User: The target is a C-type lysozyme inhibitor domain-containing protein from Devosiaceae, possibly just one domain of it. Where does my 63-residue minibinder sit on it?

Target: MRHFHALPLAAAALLITTGLSHAQATTGASLSLTLESAGDIERRIVTYQCEDEQALSVQYVNAAPNFLAIVPVDGVNHVFATTISASGARYVSGPYEWWSHQGEGTLRDLMQDEDAEPLATCTEVSNTP

Starting binder: PPVRGFVPADRELTPEELERIREEAERRAEEAPEDEISYIFYVLQRGPRGTRRLTIFQFTKAQ

Co-folded model of the target and the binder:
Amino acid sequence: MRHFHALPLAAAALLITTGLSHAQATTGASLSLTLESAGDIERRIVTYQCEDEQALSVQYVNAAPNFLAIVPVDGVNHVFATTISASGARYVSGPYEWWSHQGEGTLRDLMQDEDAEPLATCTEVSNTP
Amino acid sequence: PPVRGFVPADRELTPEELERIREEAERRAEEAPEDEISYIFYVLQRGPRGTRRLTIFQFTKAQ
């Protein structure tokens, strides 16, 4: 038994297929984020020297109640947000963790086993603007 | 990656003013050297009743 006709779909079905976004290979991404604080907002850039001879610039934004660290992962800045920590300052972004304590910083991929090597193990370089 | 800009304002900016700043920041990010793939711009403004606002624009080129 066959259905003798389907009702014609409105032109909207064609618009759905033409509405698919085509990000071209050269198209970048952007982020806009606004924080408001009753107190002062502090922005610090801290440069680290890491064990694999890379330099890592981390930007800390303290805009209570929001505390962010902007950490490059493979040359792309990621926005990390603070999370609970017993010592030091611990920040997370997706699978990544940035932990800073007493002038040292460690970048980890939390999807890897606990005994995996960190992505970066770093020491703060003094007085970087 | 280096910070490309910081715009201090001693007043609250309108959404239109912020959009103009965002557009200029995007142009500067597009003009930056090809080996820099992520750019950050800050706008710090004085919010209502003495609060502070920090707007962060980040642009990332496709790799």

Model: The site is a strand edge, target A29 to S37, which pairs with the binder's third strand through backbone hydrogen bonds. Side chains from the binder's second and third strands also reach target I41, R43, Q59, V61, I70 and G75 to N77. All structures and outcomes here are predictions, with no measured affinities behind them. Each mutant is compared with the incumbent, the best design so far.

User: What happens with binder mutations R53G, F59H and A62P?

Model: R53 forms a salt bridge with target E36 and rests against T34, F59 lies on target S30, and A62 grazes target A25 to G28. The mutant scores far below the start, with no reliable placement on the target. Glycine removes the charge and may loosen the strand, though its share is not isolated.

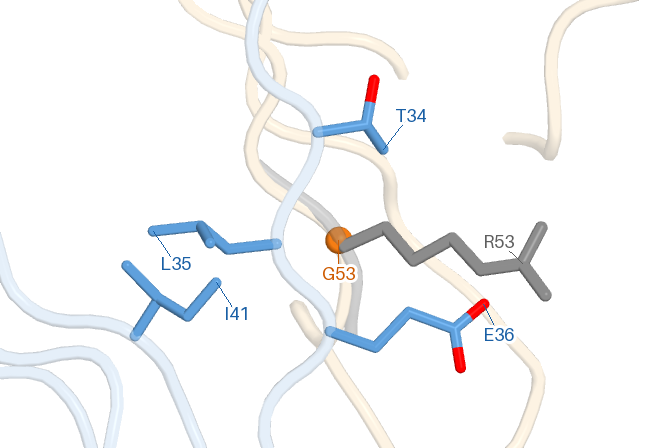
R53G beside target T34, L35, E36 and I41, with the old side chain gray, the new orange and target residues blue. The close-ups each come from a single predicted structure, whose polar contacts are dashed; the text follows the consensus of the predictions, so the two can differ.

User: And Q58M?

Model: Q58 pairs with target L31 and hydrogen-bonds to the backbone of N77. This mutant scores above the start and becomes the incumbent. Methionine keeps the pairing and nestles against target L31, I70, N77 and V79, while binder F6 gains contact with target R43. That largely hydrophobic patch probably suits a flexible, nonpolar chain better than an amide.

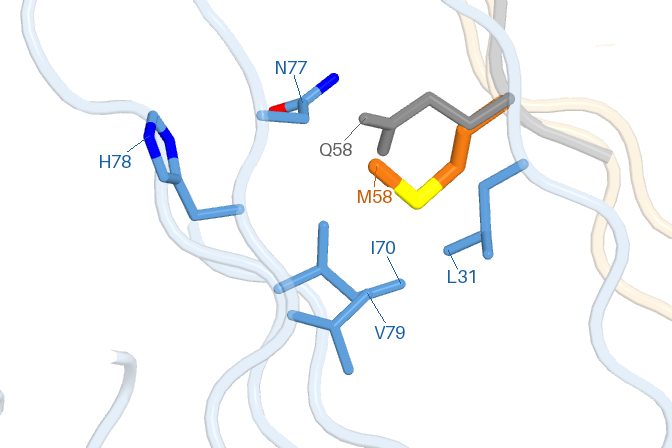
Q58M among target L31, I70, N77 and V79.

User: What about P2S?

Model: P2 has no consistent target contact. The mutant scores about level, so the incumbent stays. Serine only brushes target N77, apparently adding little.

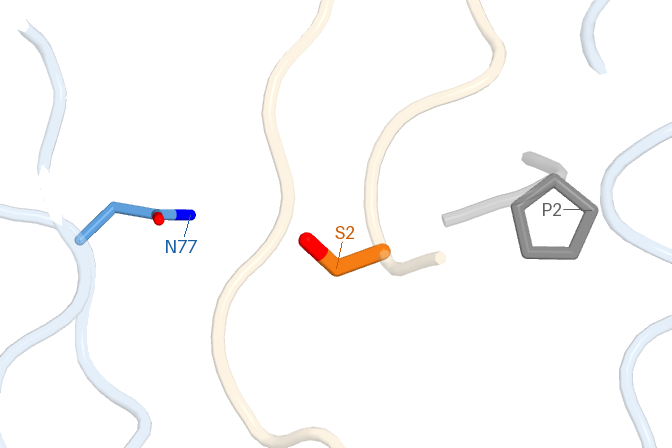
P2S near target N77, with the old binder overlaid on the new pose.

User: Y39I, T51R and T55V together?

Model: Y39 grazes target N77, while T51 and T55 hydrogen-bond to target E36 and T34 respectively. The combination scores below the incumbent. I39 still grazes, R51 skims target S37 and A38, and V55 leans on target T34. Losing the threonine hydrogen bonds may outweigh packing gained elsewhere.

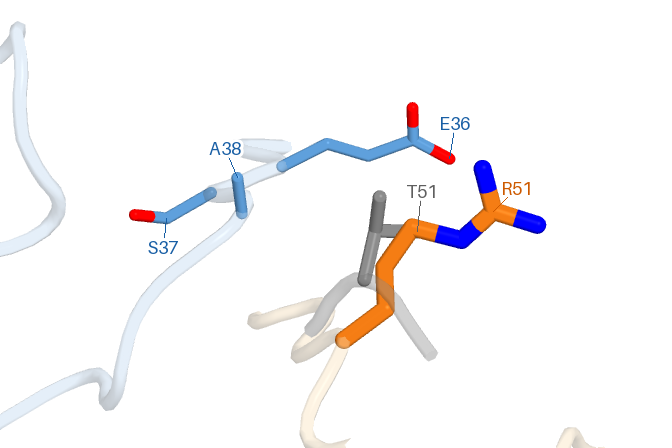
T51R beside target E36, S37 and A38.

User: How does R53H fare?

Model: R53 contacts target T34 and makes the salt bridge to E36. Histidine scores below it. The ring touches and hydrogen-bonds to target E36, but being shorter and mostly neutral, it probably cannot replace the charge pairing.

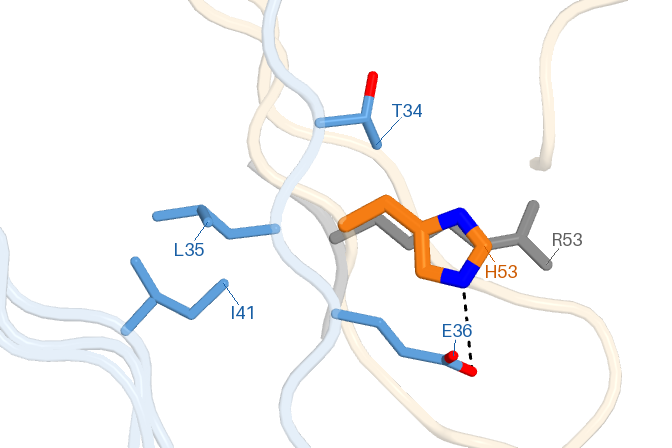
R53H with target T34 and E36.

User: What do S38Y, L54V and A62H do?

Model: S38 touches target V76 and hydrogen-bonds to N77; L54 pairs with target L35 and contacts I41 and R43; A62 rests on target T27. This mutant scores far below the incumbent. Y38 meets target N77 without hydrogen bonds, V54 contacts target L35 and I41 but misses R43, and H62 grazes target T26. Lost polar bonds and a shorter hydrophobic reach could both contribute.

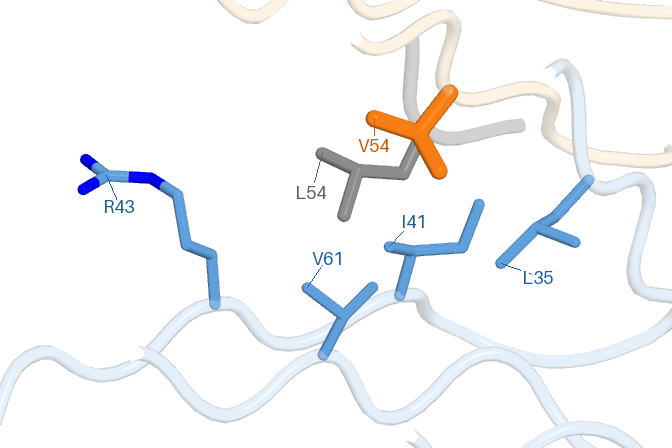
L54V among target L35, I41, R43 and V61.

User: And I37R?

Model: I37 lies against target G75. Arginine scores about the same and is not kept. It only skims that glycine, while binder F59 picks up target T27, suggesting the isoleucine contact is dispensable.

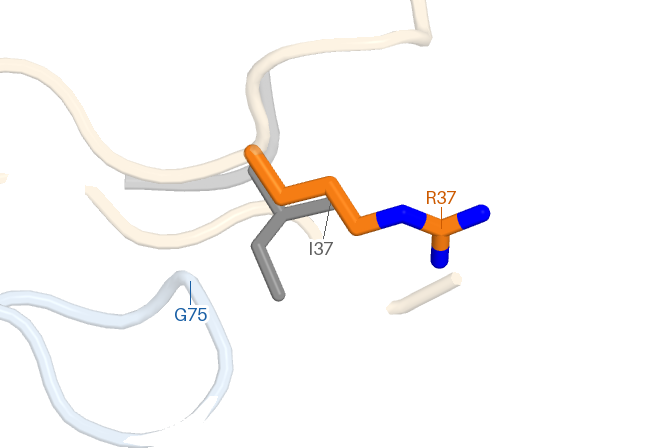
I37R near target G75, with the old binder overlaid on the new pose.

User: What about I37K, L54Q and K61W?

Model: I37 touches target G75, L54 sits against target I41 and R43, and K61 brushes target G28. The result scores far below the incumbent, and no dependable complex emerges. A polar glutamine in leucine's largely hydrophobic setting is a plausible cause, although the other mutations may matter.

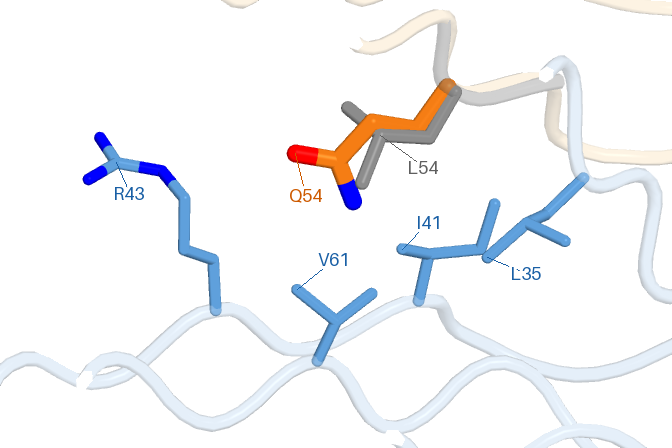
L54Q with target L35, I41, R43 and V61.

User: D35E, S38N and Q45Y?

Model: D35 and Q45 make no lasting contact; S38 hydrogen-bonds to target N77. Together these score above the incumbent, and all three are carried forward. N38 bonds to the backbones of target G75 and N77, Y45 grazes target T34, and E35 stays clear. Binder L44 and L54 gain packing on target I41 and V61 respectively, while binder I37 and I56 lose some. The amide bridging backbone groups may explain the gain, but no mutant isolates it.

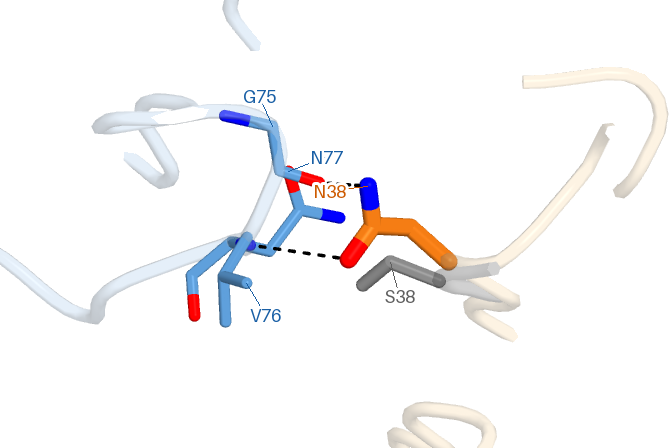
S38N beside target G75, V76 and N77.

User: How about I37P?

Model: I37 now only brushes target G75 and V76. Proline scores on a par with it, leaving the incumbent in place. It sits more snugly on both, and binder N38 adds a hydrogen bond to target N77, without evident benefit.

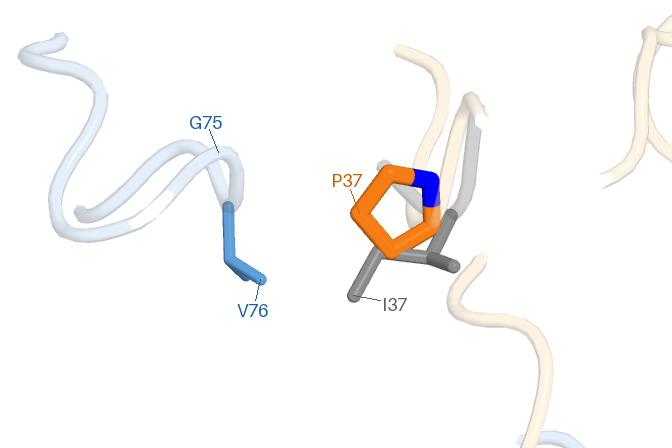
I37P by target G75 and V76, with the old binder overlaid on the new pose.

User: And P1S, P2S and R28E?

Model: P1 grazes target S57; P2 and R28 have no regular partner. The mutant scores about level and is set aside. None of the new residues holds a target contact, which probably explains the indifference.

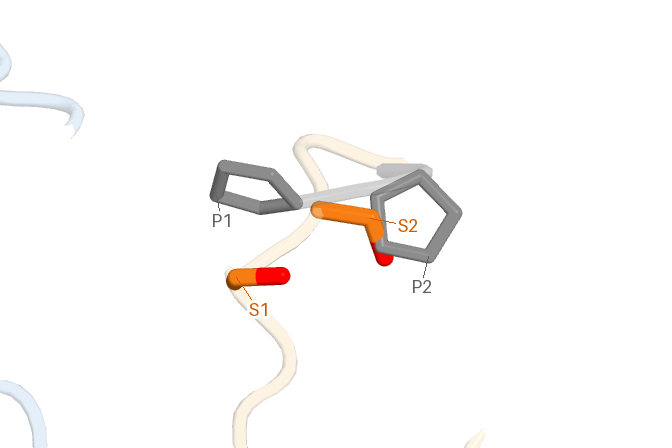
P1S and P2S, with the old binder overlaid and no target residue close enough to draw.

User: What does K61G do?

Model: K61 lightly touches target T26 to G28. Glycine scores far below it. Those touches vanish, as do hydrogen bonds from binder T60 and N38 to the backbones of target G28 and N77 respectively. Glycine's flexibility may fray the end of the paired strand.

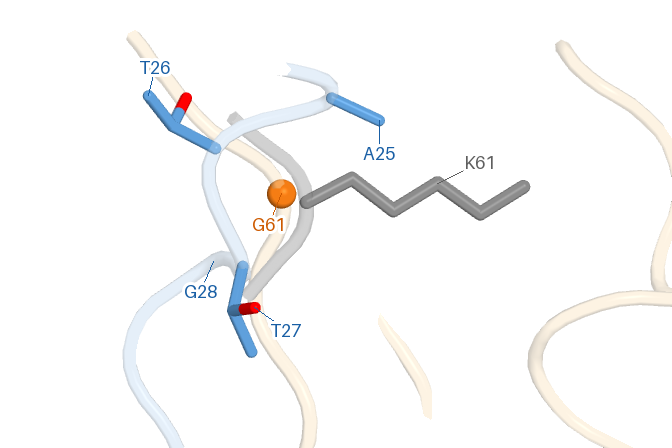
K61G near target A25 to G28.

User: And A9V?

Model: A9 sits in a loop without steady contact with the target. The mutant scores above the incumbent and replaces it. Valine makes no steady contact either, so the contacts do not explain this gain.

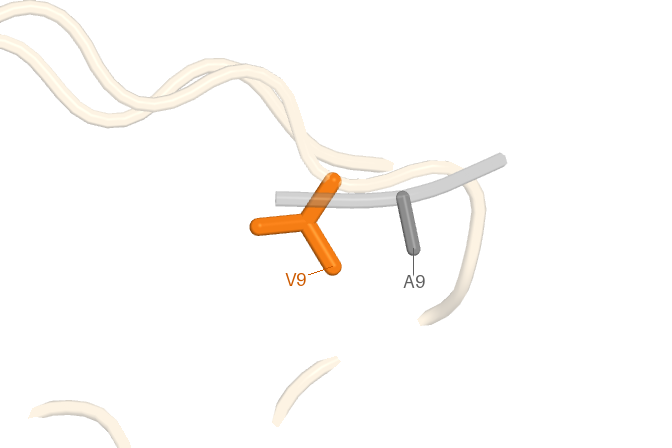
A9V, with no target residue close enough to draw.

User: What about P48N, F57I and M58Q?

Model: P48 grazes target E36, F57 covers target S32, and M58 contacts target L31, I70, N77 and V79. This set scores far below the incumbent. N48 and I57 make only glancing contacts, and Q58 keeps the strand pairing but trades its packing for a hydrogen bond to target N77. That fits the earlier preference for methionine, though losing the aromatic ring may also cost.

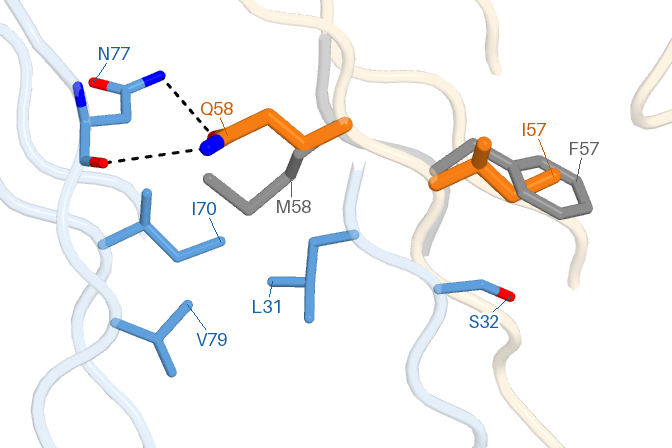
M58Q and F57I with target L31, S32, I70, N77 and V79.

User: How does F59L do?

Model: F59 rests on target S30. With leucine, the design scores below the incumbent. L59 shifts to target A29, binder M58 loses target L31 and I70, and binder N38 loses its bond to target G75. The broad ring may help position its neighbours.

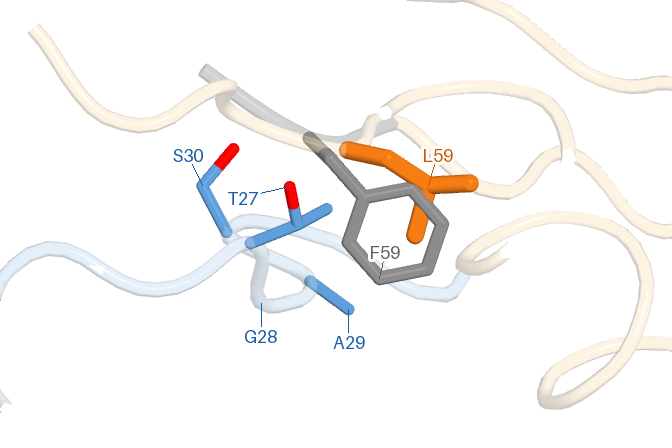
F59L beside target T27 to S30.

User: N38F, Y45T and R52N?

Model: N38 bonds to target G75 and N77, Y45 brushes target T34, and R52 pairs with target S37 and touches I41. The mutant scores far below the incumbent. N52 keeps those contacts and adds a bond to the backbone of target G39, T45 loses touch, and F38 lies on target G75 and V76. Phenylalanine's inability to make asparagine's hydrogen bonds is a likely contributor.

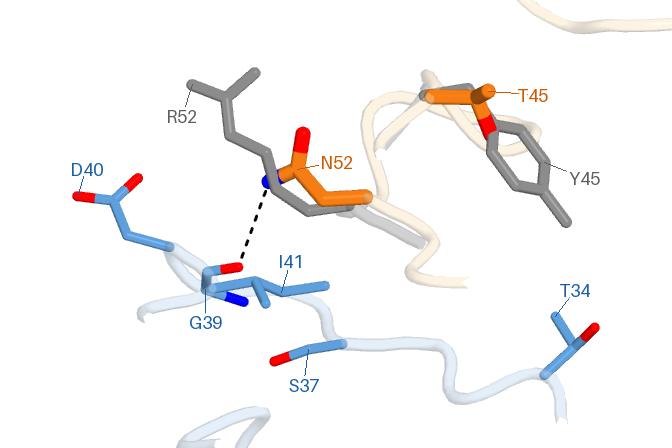
R52N and Y45T with target T34, S37, G39 and I41.

User: What happens with Y42R?

Model: Y42 lies against target R43 and Q59, hydrogen-bonding to the latter. Arginine scores far below tyrosine, leaving no trustworthy bound arrangement. It removes the ring and probably brings a repelling positive charge next to target R43.

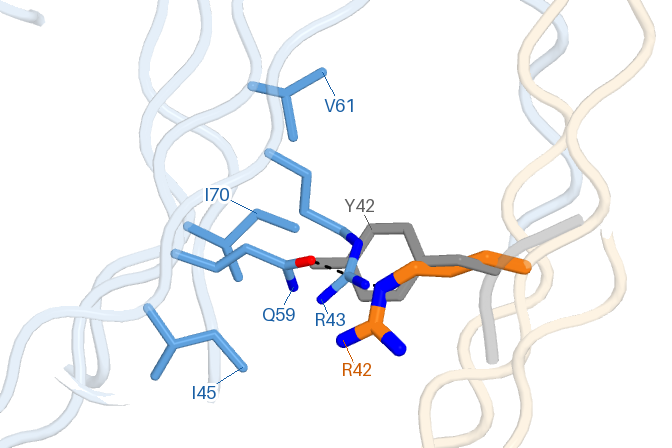
Y42R among target R43, I45, Q59, V61 and I70.

User: And F6Y, I37D and K61R?

Model: F6 contacts target R43, I37 skims target G75, and K61 skims target T27 and G28. These score below the incumbent. The new residues keep the same partners, but binder N38 loses its bond to target G75 and packing on V76, and binder M58 loses target I70. Those shifts may outweigh new contacts with target N77; which mutation causes them is unclear.

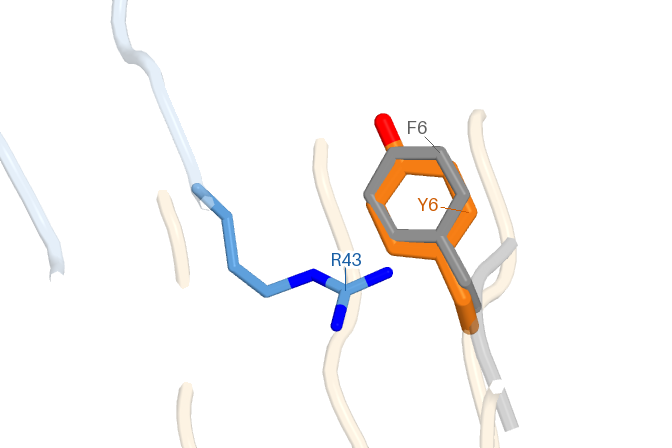
F6Y beside target R43.

User: What about I56F?

Model: I56 pairs with target L33 through the backbone. The mutant scores far below the incumbent. Phenylalanine reaches target L31, L33, I70 and V79, yet binder M58 loses target I70 and binder N38 loses its bond to target G75. The ring probably crowds a patch that methionine already occupies.

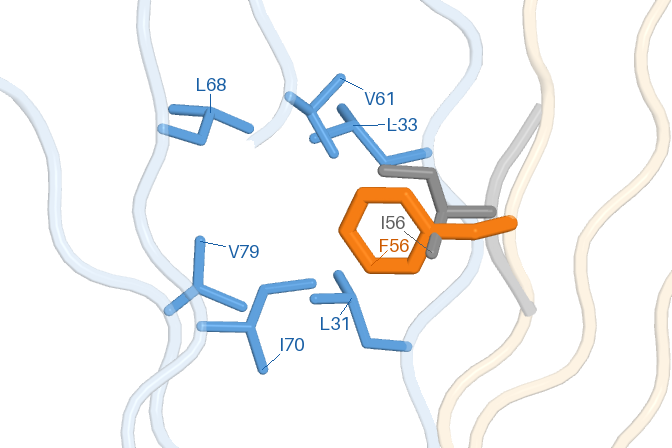
I56F among target L31, L33, I70 and V79.

User: Which design is best overall?

Model: The one carrying A9V, D35E, S38N, Q45Y and Q58M. It scores far above the start, and its interface is confidently predicted.

Final binder: PPVRGFVPVDRELTPEELERIREEAERRAEEAPEEEINYIFYVLYRGPRGTRRLTIFMFTKAQ

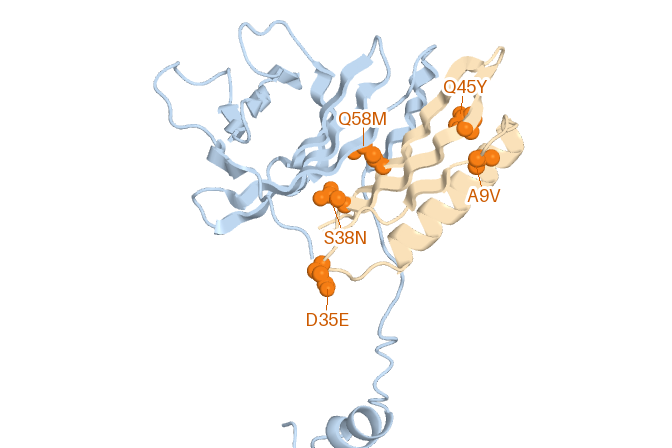
The final complex, target pale blue and binder pale orange, with side chains that differ from the start as orange spheres.

User: What does this target want from a binder?

Model: The predictions favor a binder strand, roughly positions 52 to 60, paired along target A29 to S37. Its hydrophobic side chains should fit without crowding: methionine at 58 against target L31, I70 and V79, isoleucine at 56, and probably leucine at 54 against target I41 and V61. They also favor arginine at 53 for target E36, phenylalanine at 59 over target S30, and tyrosine at 42 by target R43 and Q59. Asparagine at 38 and threonines at 51 and 55 supply hydrogen bonds, though their support comes only from combined mutations. Valine at 9 is preferred for no visible reason, and binder positions 2 and 37 tolerate the single mutations tried.

The predictions argue against glycine at binder position 61, arginine at 42, a bulky ring at 56 and losing the charge at 53, and less certainly against aromatics at 38 or a shorter or polar residue at 54.